# Nanobody variants against a Eubacteriales GIY-YIG domain-containing protein

Target, the GIY-YIG domain-containing protein: MCYTYIIRCKNNTLYTGYTTDIIRRMEEHKKGINSKYTRAKGFDKLEVFFESDSKSQAMKLEYYIKKLSKSKKIWIINNPEFFIDEVKDKFQISIGKINKS

Starting nanobody: EVQLVESGGGVVQPGGSLRLSCAASGFTFSDYNMYWYRQAAGIERELIAAITKGGRIGYVDSVKGRFTISRDNSENTMYLQMNSLRAEDTGLYYCAREDPLDLPADLWELYLSWGQGTLVTVSS

Predicted structure:
């Protein structure tokens, strides 16, 4: 599974990224490891993430979301099911869920 | 030719209600996602409510519980029922249609089809 995510930084900015392991990537952001952006801005929380069956879809979605305004990213965070339906002709995605085992 | 015409704006007291309409022509209305934006003086235009062609609805937090978006595909019209209006709701309200072209995300707002706007003034 491949994931596209939005995190909130401590200065209230939003960062969009891609990963194959959401739990590991969030721990890296918390520690400021392997990201200049969150090292500089501080990690606050994971706001939302989406699941894709292919690396290509997840990376294209990452690029798509990165180009959006901050207000549209906030819209996605607050209306993720709307967003999935809005872009269903371009992307086949679902809302990601964290299941600790 | 795509045309979107907003109506129903006006002057209202705080706590009051208005119903906005967006009459659409020049395209198959039921095939498109539709959006309400507003713009207050000195602020960028802001998406506040939207409805997909499949009937999914979204709102920003500042209007949730007070505003209700709907569409009537037989009348080619989208509506915004605005209740419990506040001074900060004052502004120009625009409807917009999503452009069907496959455009990069940073360009898609430039290619939305827009109406001319209807003014809502909430004053004591």

The site was mostly helical. With each chain numbered sequentially, binder L47, A50 and V60 rested on target W75, while binder Y35, A50, T52 and R56 surrounded target F82, near the target's acidic E81, D85 and E86. CDR3 reached target Y64, K67, L68 and K72.

All structures and effects here are a model's predictions, plausible but untested. Each design was compared with the reference, the best design up to that point.

## G58→Y + Y59→R

In CDR2, G58 grazed target W75, N79 and F82, and binder Y59 made a backbone hydrogen bond to target N79. The pair was strongly disfavored by the calculation. No reliable complex emerged, possibly because tyrosine did not fit where glycine had been.

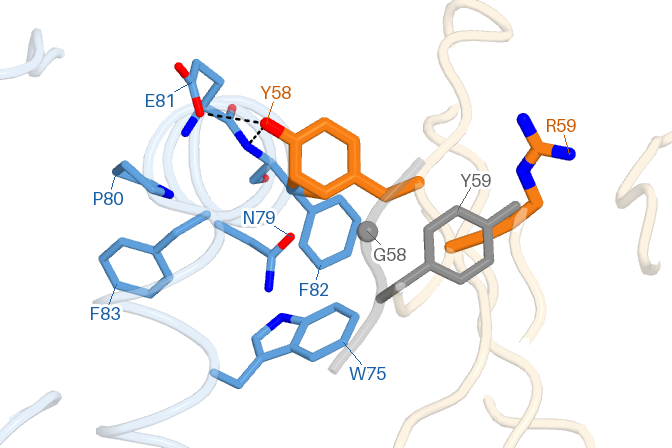
G58→Y + Y59→R beside target W75, N79 and F82, with old side chains gray, new ones orange and target residues blue. These views use one predicted model apiece and draw its polar contacts as dashes; only those that persist from model to model count as bonds in the text.

## T52→W + G54→K

T52 of CDR2 lay against target F82 and D85 and hydrogen-bonded to the latter, which binder G54 only brushed. These mutations were predicted to be very harmful. The nanobody could not be placed with confidence; the bulky indole may have crowded the site.

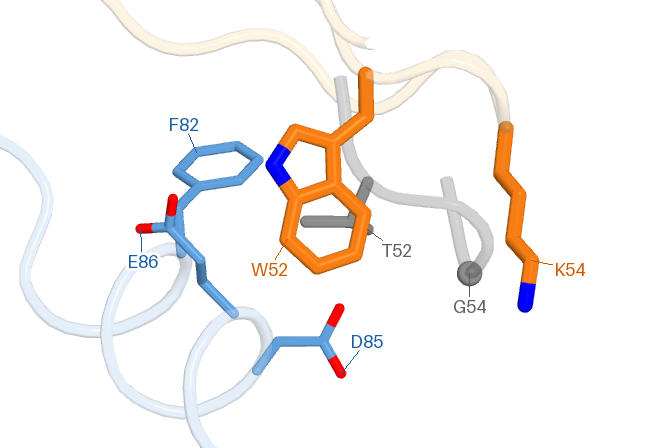
T52→W + G54→K with target F82, D85 and E86.

## D102→P + A105→G

In CDR3, D102 skimmed target K90, and A105 rested on target Y64, K67 and L68. The design was computed to be favorable and became the reference. Neither new residue made much contact, but binder W108 gained packing on target Y64 while binder D106 left target K67. Proline restricts a backbone and glycine frees it, so the gain probably came from reshaping the loop.

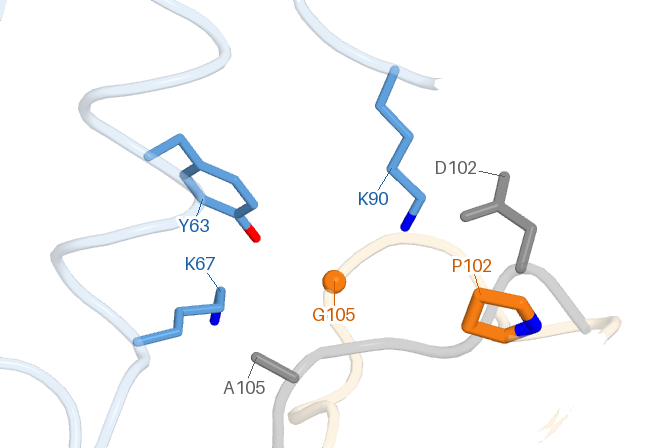
D102→P + A105→G near target Y63, K67 and K90, with the old binder laid onto the new pose.

## Y35→I + A50→I

In the starting complex, Y35 of CDR1 touched target F82 and hydrogen-bonded to target E86, and A50 of CDR2 sat against target W75 and F82. The mutations were computed to be highly unfavorable. No dependable pose remained. Isoleucine cannot supply that hydrogen bond and may be too large at position 50.

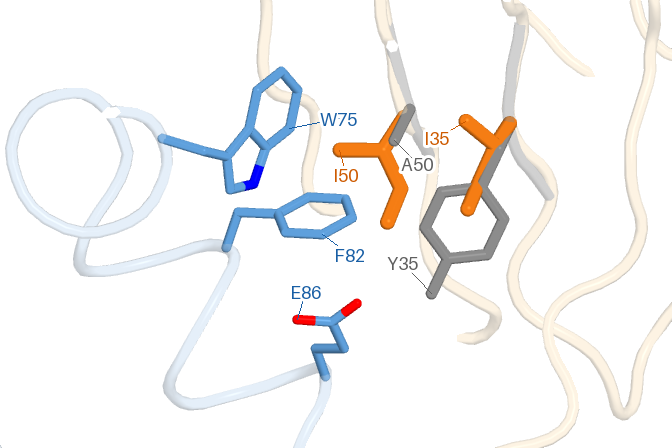
Y35→I + A50→I laid onto the earlier pose, with target W75, F82 and E86.

## Y59→T + W108→F

Binder Y59 held its backbone bond to target N79, while W108 in CDR3 covered target Y64, V87 and K90. This design was predicted to bind much more weakly. Both new residues made only glancing contact, although binder R56 gained packing on target E81. The smaller ring probably could not span tryptophan's patch, and the lost bond may have added to the cost.

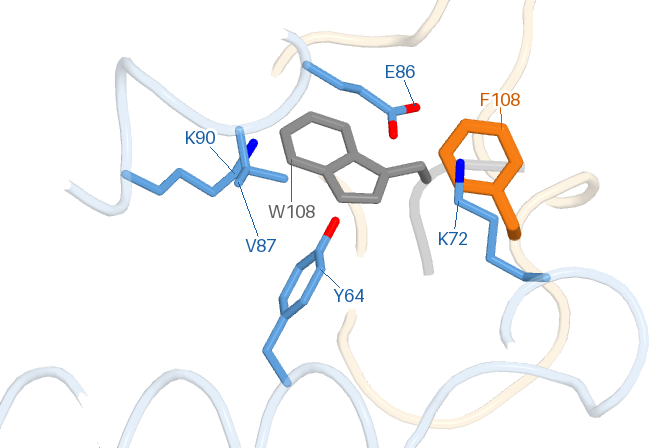
W108→F among target Y64, K72, E86, V87 and K90.

## T52→M + D106→G

Binder T52 contacted target F82, D85 and E86, hydrogen-bonding to D85; binder D106 scarcely reached target Y64. The calculation favored the pair, which was carried forward into the new reference.

M52 kept threonine's packing partners without the hydrogen bond, and G106 grazed target K60. Binder R56 moved its salt bridge from target E81 to D85, binder E98 paired with target K72, and binder L47 gained a backbone bond to target S71. Binder K53 lost its bridge to target D89. A flexible methionine and a looser CDR3 may together have let the nanobody seat better.

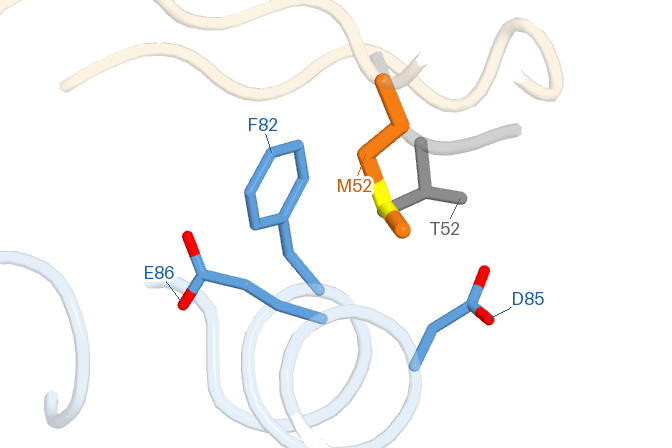
T52→M against target F82, D85 and E86.

## M52→K + R56→Y

Both CDR2 residues lay on target F82 and D85, with R56 forming the salt bridge. Replacing them was predicted to be severely harmful. No credible complex formed, plausibly because the bridge was removed and a charge was set against an aromatic ring.

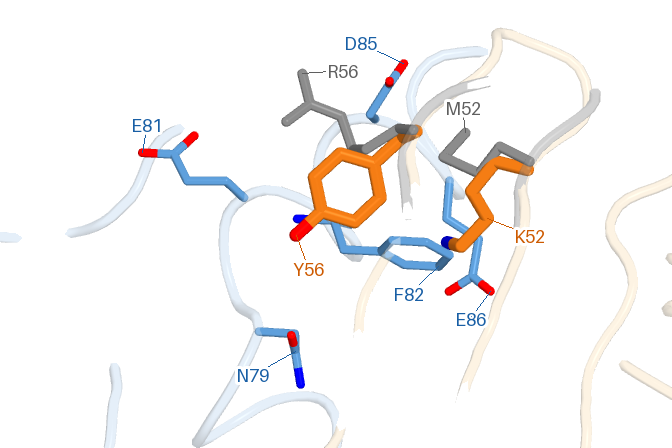
M52→K + R56→Y overlaid on the earlier pose, with target E81, F82, D85 and E86.

## M52→S + G106→D

Binder M52 covered target F82, D85 and E86, and binder G106 lightly touched target K60. The design was heavily disfavored. S52 hydrogen-bonded to target D85, while D106 found no lasting partner. The pose shifted, restoring the bridge to target D89 but losing those to target D85 and K72 and the bond to target S71. A small hydroxyl side chain may encourage this poorer seating.

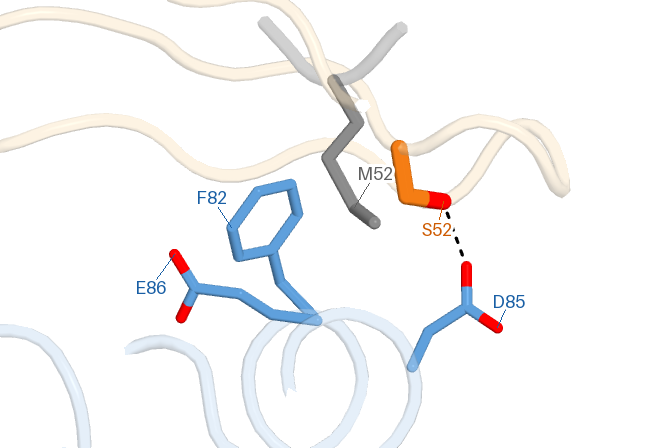
M52→S beside target F82, D85 and E86.

## M52→Y + W108→K

Binder M52 sat on the target's F82 patch, and binder W108 on target Y64, K90 and F91. The combination was computed to be very unfavorable and gave no trustworthy pose. Lysine likely sacrificed aromatic packing and repelled target K90, though the tyrosine may also have fitted badly.

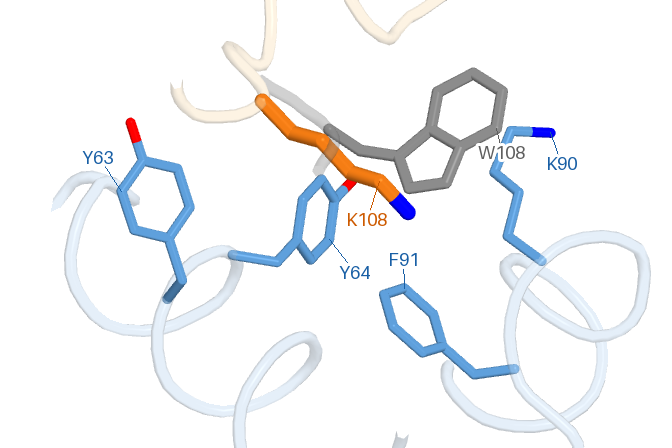
W108→K laid onto the earlier pose, with target Y63, Y64, K90 and F91.

## I51→M + P100→Y

I51 of CDR2 brushed target F82, and P100 of CDR3 leaned on target K90. Predicted binding was far weaker. M51 made no stable contact, whereas Y100 met target Y64 and K90 and bonded to the backbone of target E86. Other hydrogen bonds appeared too, but binder A50 lost target F82, and binder M52 and R56 lost packing on target D85. The additions apparently could not compensate for loosening CDR2.

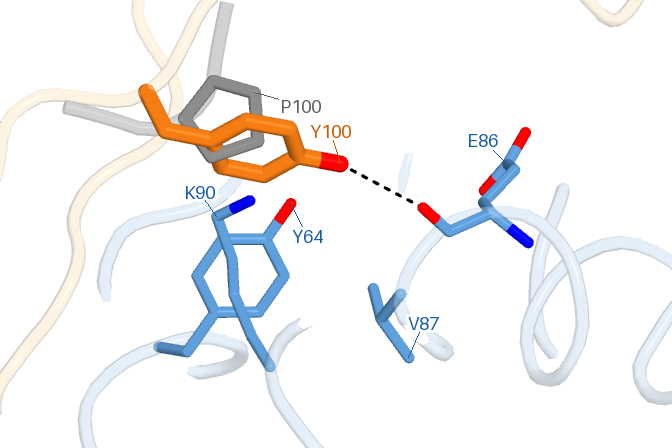
P100→Y with target Y64, E86, V87 and K90.

## R56→N + L110→I

Binder R56 lay on target F82 and bridged to target D85; L110 in CDR3 touched target Y64 and L68. The calculation disfavored the change. N56 offered D85 only a hydrogen bond, I110 retained only Y64, and the backbone bond to target N79 disappeared. Reduced charge pairing and reach were likely causes.

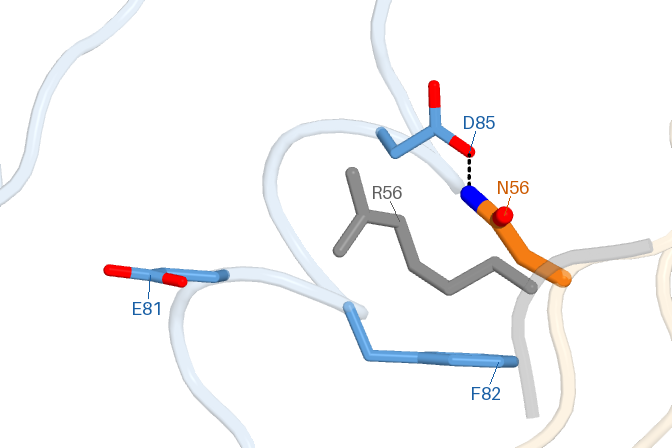
R56→N near target E81, F82 and D85.

## L103→G + G106→D

Within CDR3, L103 rested on target Y63 and G106 skimmed target K60. The mutations were predicted to be harmful. Neither replacement held a contact, suggesting a cost from uncovering the tyrosine, from restricting the loop at 106, or both.

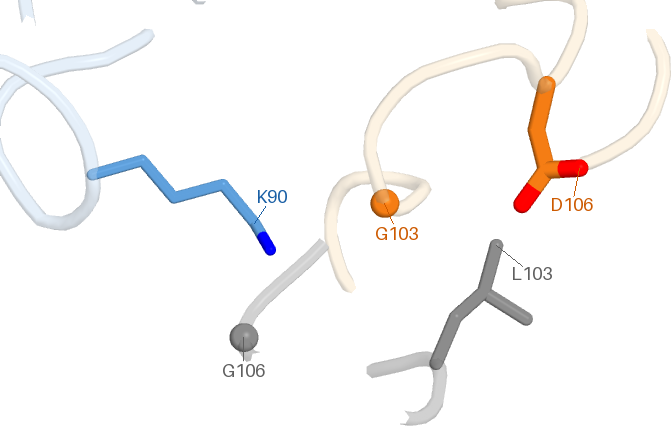
L103→G + G106→D near target K90, with the old binder laid onto the new pose.

## G106→D + L107→I

Binder G106 hardly met target K60, while its neighbor L107 pressed on target K60 and Y63. This pair was computed to be unfavorable. D106 had no steady partner, I107 kept only Y63, and binder L103 slipped off that ring. Isoleucine's branching or the loss of glycine may have distorted the loop.

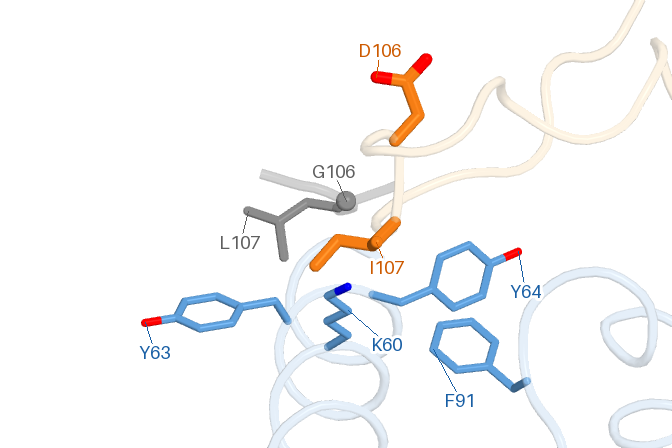
G106→D + L107→I with target K60, Y63, Y64 and F91.

## M52→W + Y59→N

Binder M52 contacted target F82, D85 and E86, and binder Y59 bonded to target N79. The design was strongly disfavored by the calculation. W52 reached the same partners in a different pose, and N59 merely grazed target F82. Accommodating the indole may have displaced the nanobody.

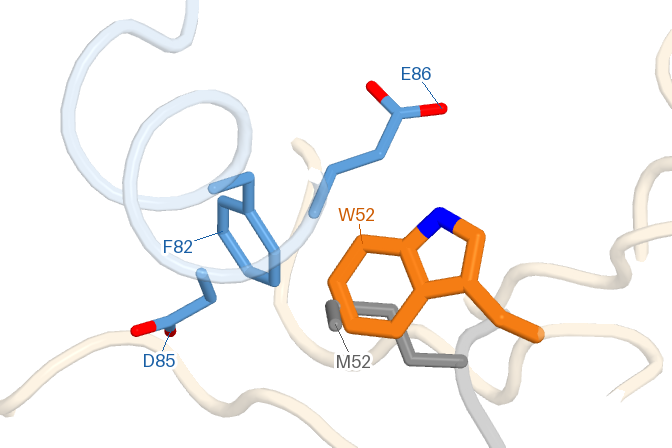
M52→W against target F82, D85 and E86.

## Y35→I + R56→F

Binder Y35 hydrogen-bonded to target E86, and binder R56 paired with target D85. The substitutions were predicted to be very harmful. No convincing pose was found, probably because nonpolar side chains could satisfy neither carboxylate.

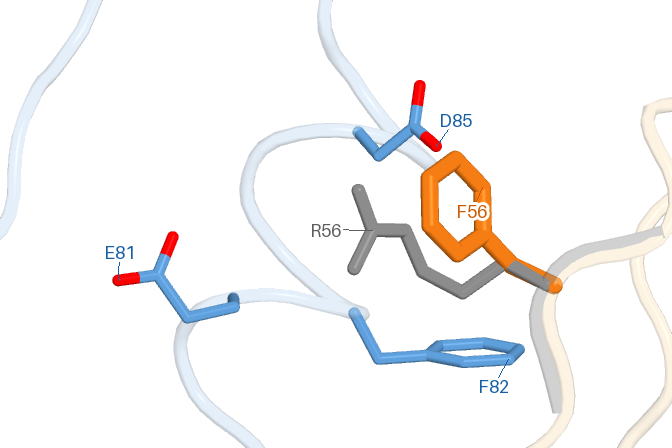
R56→F overlaid on the earlier pose, with target E81, F82 and D85.

## M52→T + E98→L

Binder M52 occupied the target's F82 patch; E98 in CDR3 bridged to target K72 but lay near the like-charged target E86. The result was computed to be highly unfavorable. L98 packed against E86, T52 regained its bond to target D85, and the bridge to target D89 returned, while the D85 bridge and the bond to target S71 vanished. Leucine cannot pair with a lysine, so any relief of repulsion seems to have been outweighed.

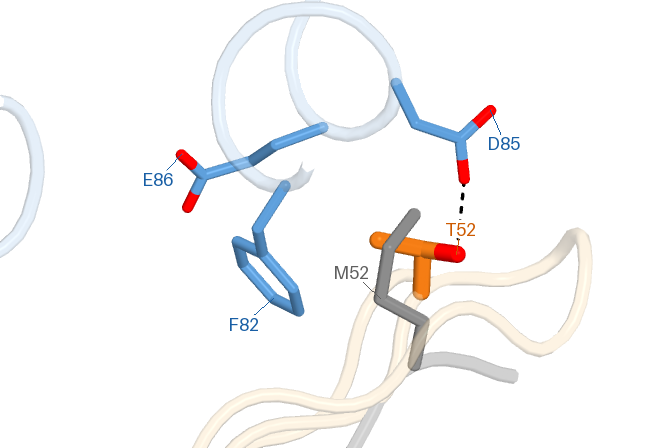
M52→T with target F82, D85 and E86.

## A50→K + Y59→L

Binder A50 nestled against target W75 and F82, and binder Y59 bonded to target N79. The calculation heavily disfavored this design. Its placement was uncertain, as might be expected with a long, charged side chain forced against aromatic rings.

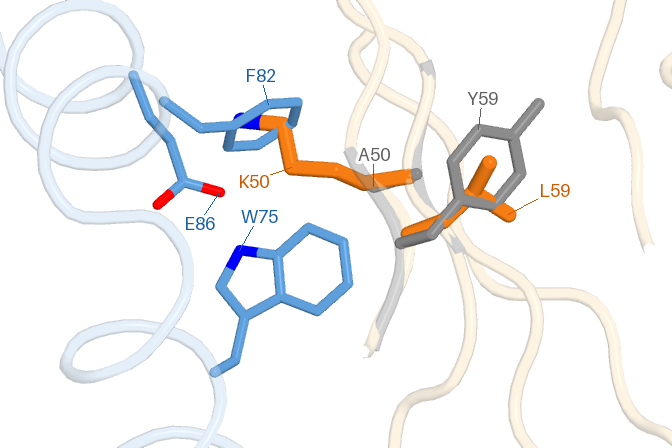
A50→K + Y59→L laid onto the earlier pose, with target W75, F82 and E86.

## G58→L + Y59→N

Binder G58 lay just within reach of target W75, N79 and F82, next to the backbone bond of binder Y59. The design was predicted to bind more weakly. L58 settled on W75 and F82, but N59 lost contact, and binder A50 and M52 came off target F82. The leucine may have acted as a wedge.

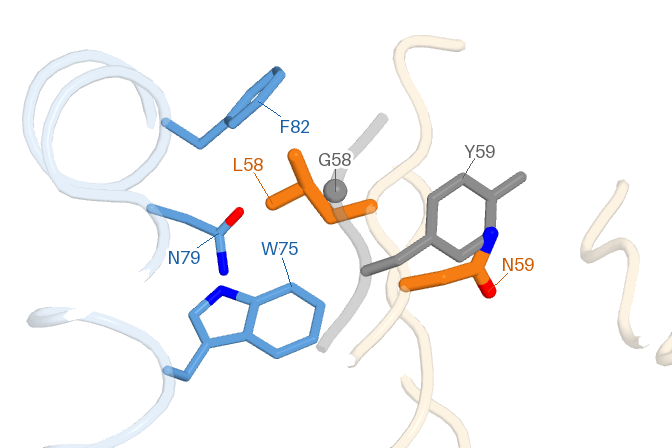
G58→L + Y59→N beside target W75, N79 and F82.

## The best design and what the target wants

Best design: EVQLVESGGGVVQPGGSLRLSCAASGFTFSDYNMYWYRQAAGIERELIAAIMKGGRIGYVDSVKGRFTISRDNSENTMYLQMNSLRAEDTGLYYCAREDPLPLPGGLWELYLSWGQGTLVTVSS

It carried T52→M + D102→P + A105→G + D106→G and was predicted to bind much more tightly than the start, with a confidently modelled interface.

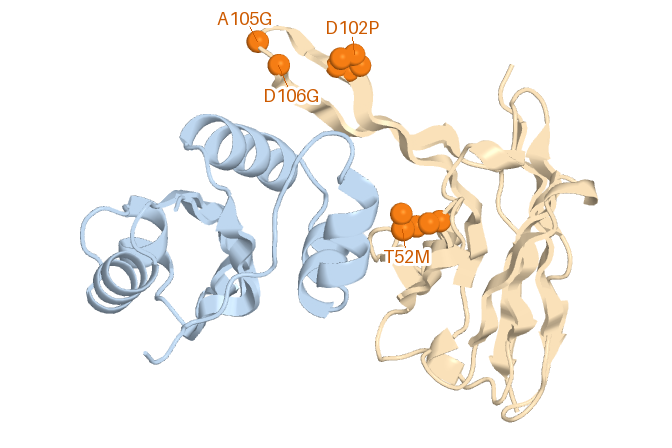
The final complex, with the target pale blue, the binder pale orange and side chains that differ from the start as orange spheres.

Because mutations came in pairs, preferences at single positions remain inferences. Around target W75 and F82, the predictions favored small binder residues at 50 and 58, flexible methionine at 52, and retaining Y59. Polar partners suited the target's charges: binder Y35 for E86, binder R56 for D85 and binder E98 for K72. In CDR3, they favored hydrophobic L103, L107, W108 and L110 over target Y63 and Y64, with P100 against target K90, and P102, G105 and G106 probably shaping the loop.

The predictions argued against aromatic residues or lysine at binder position 52, bulk at 50 or 58, aspartate at 106, removing the salt bridges to target D85 and K72, and adding contacts that pull CDR2 away from target F82.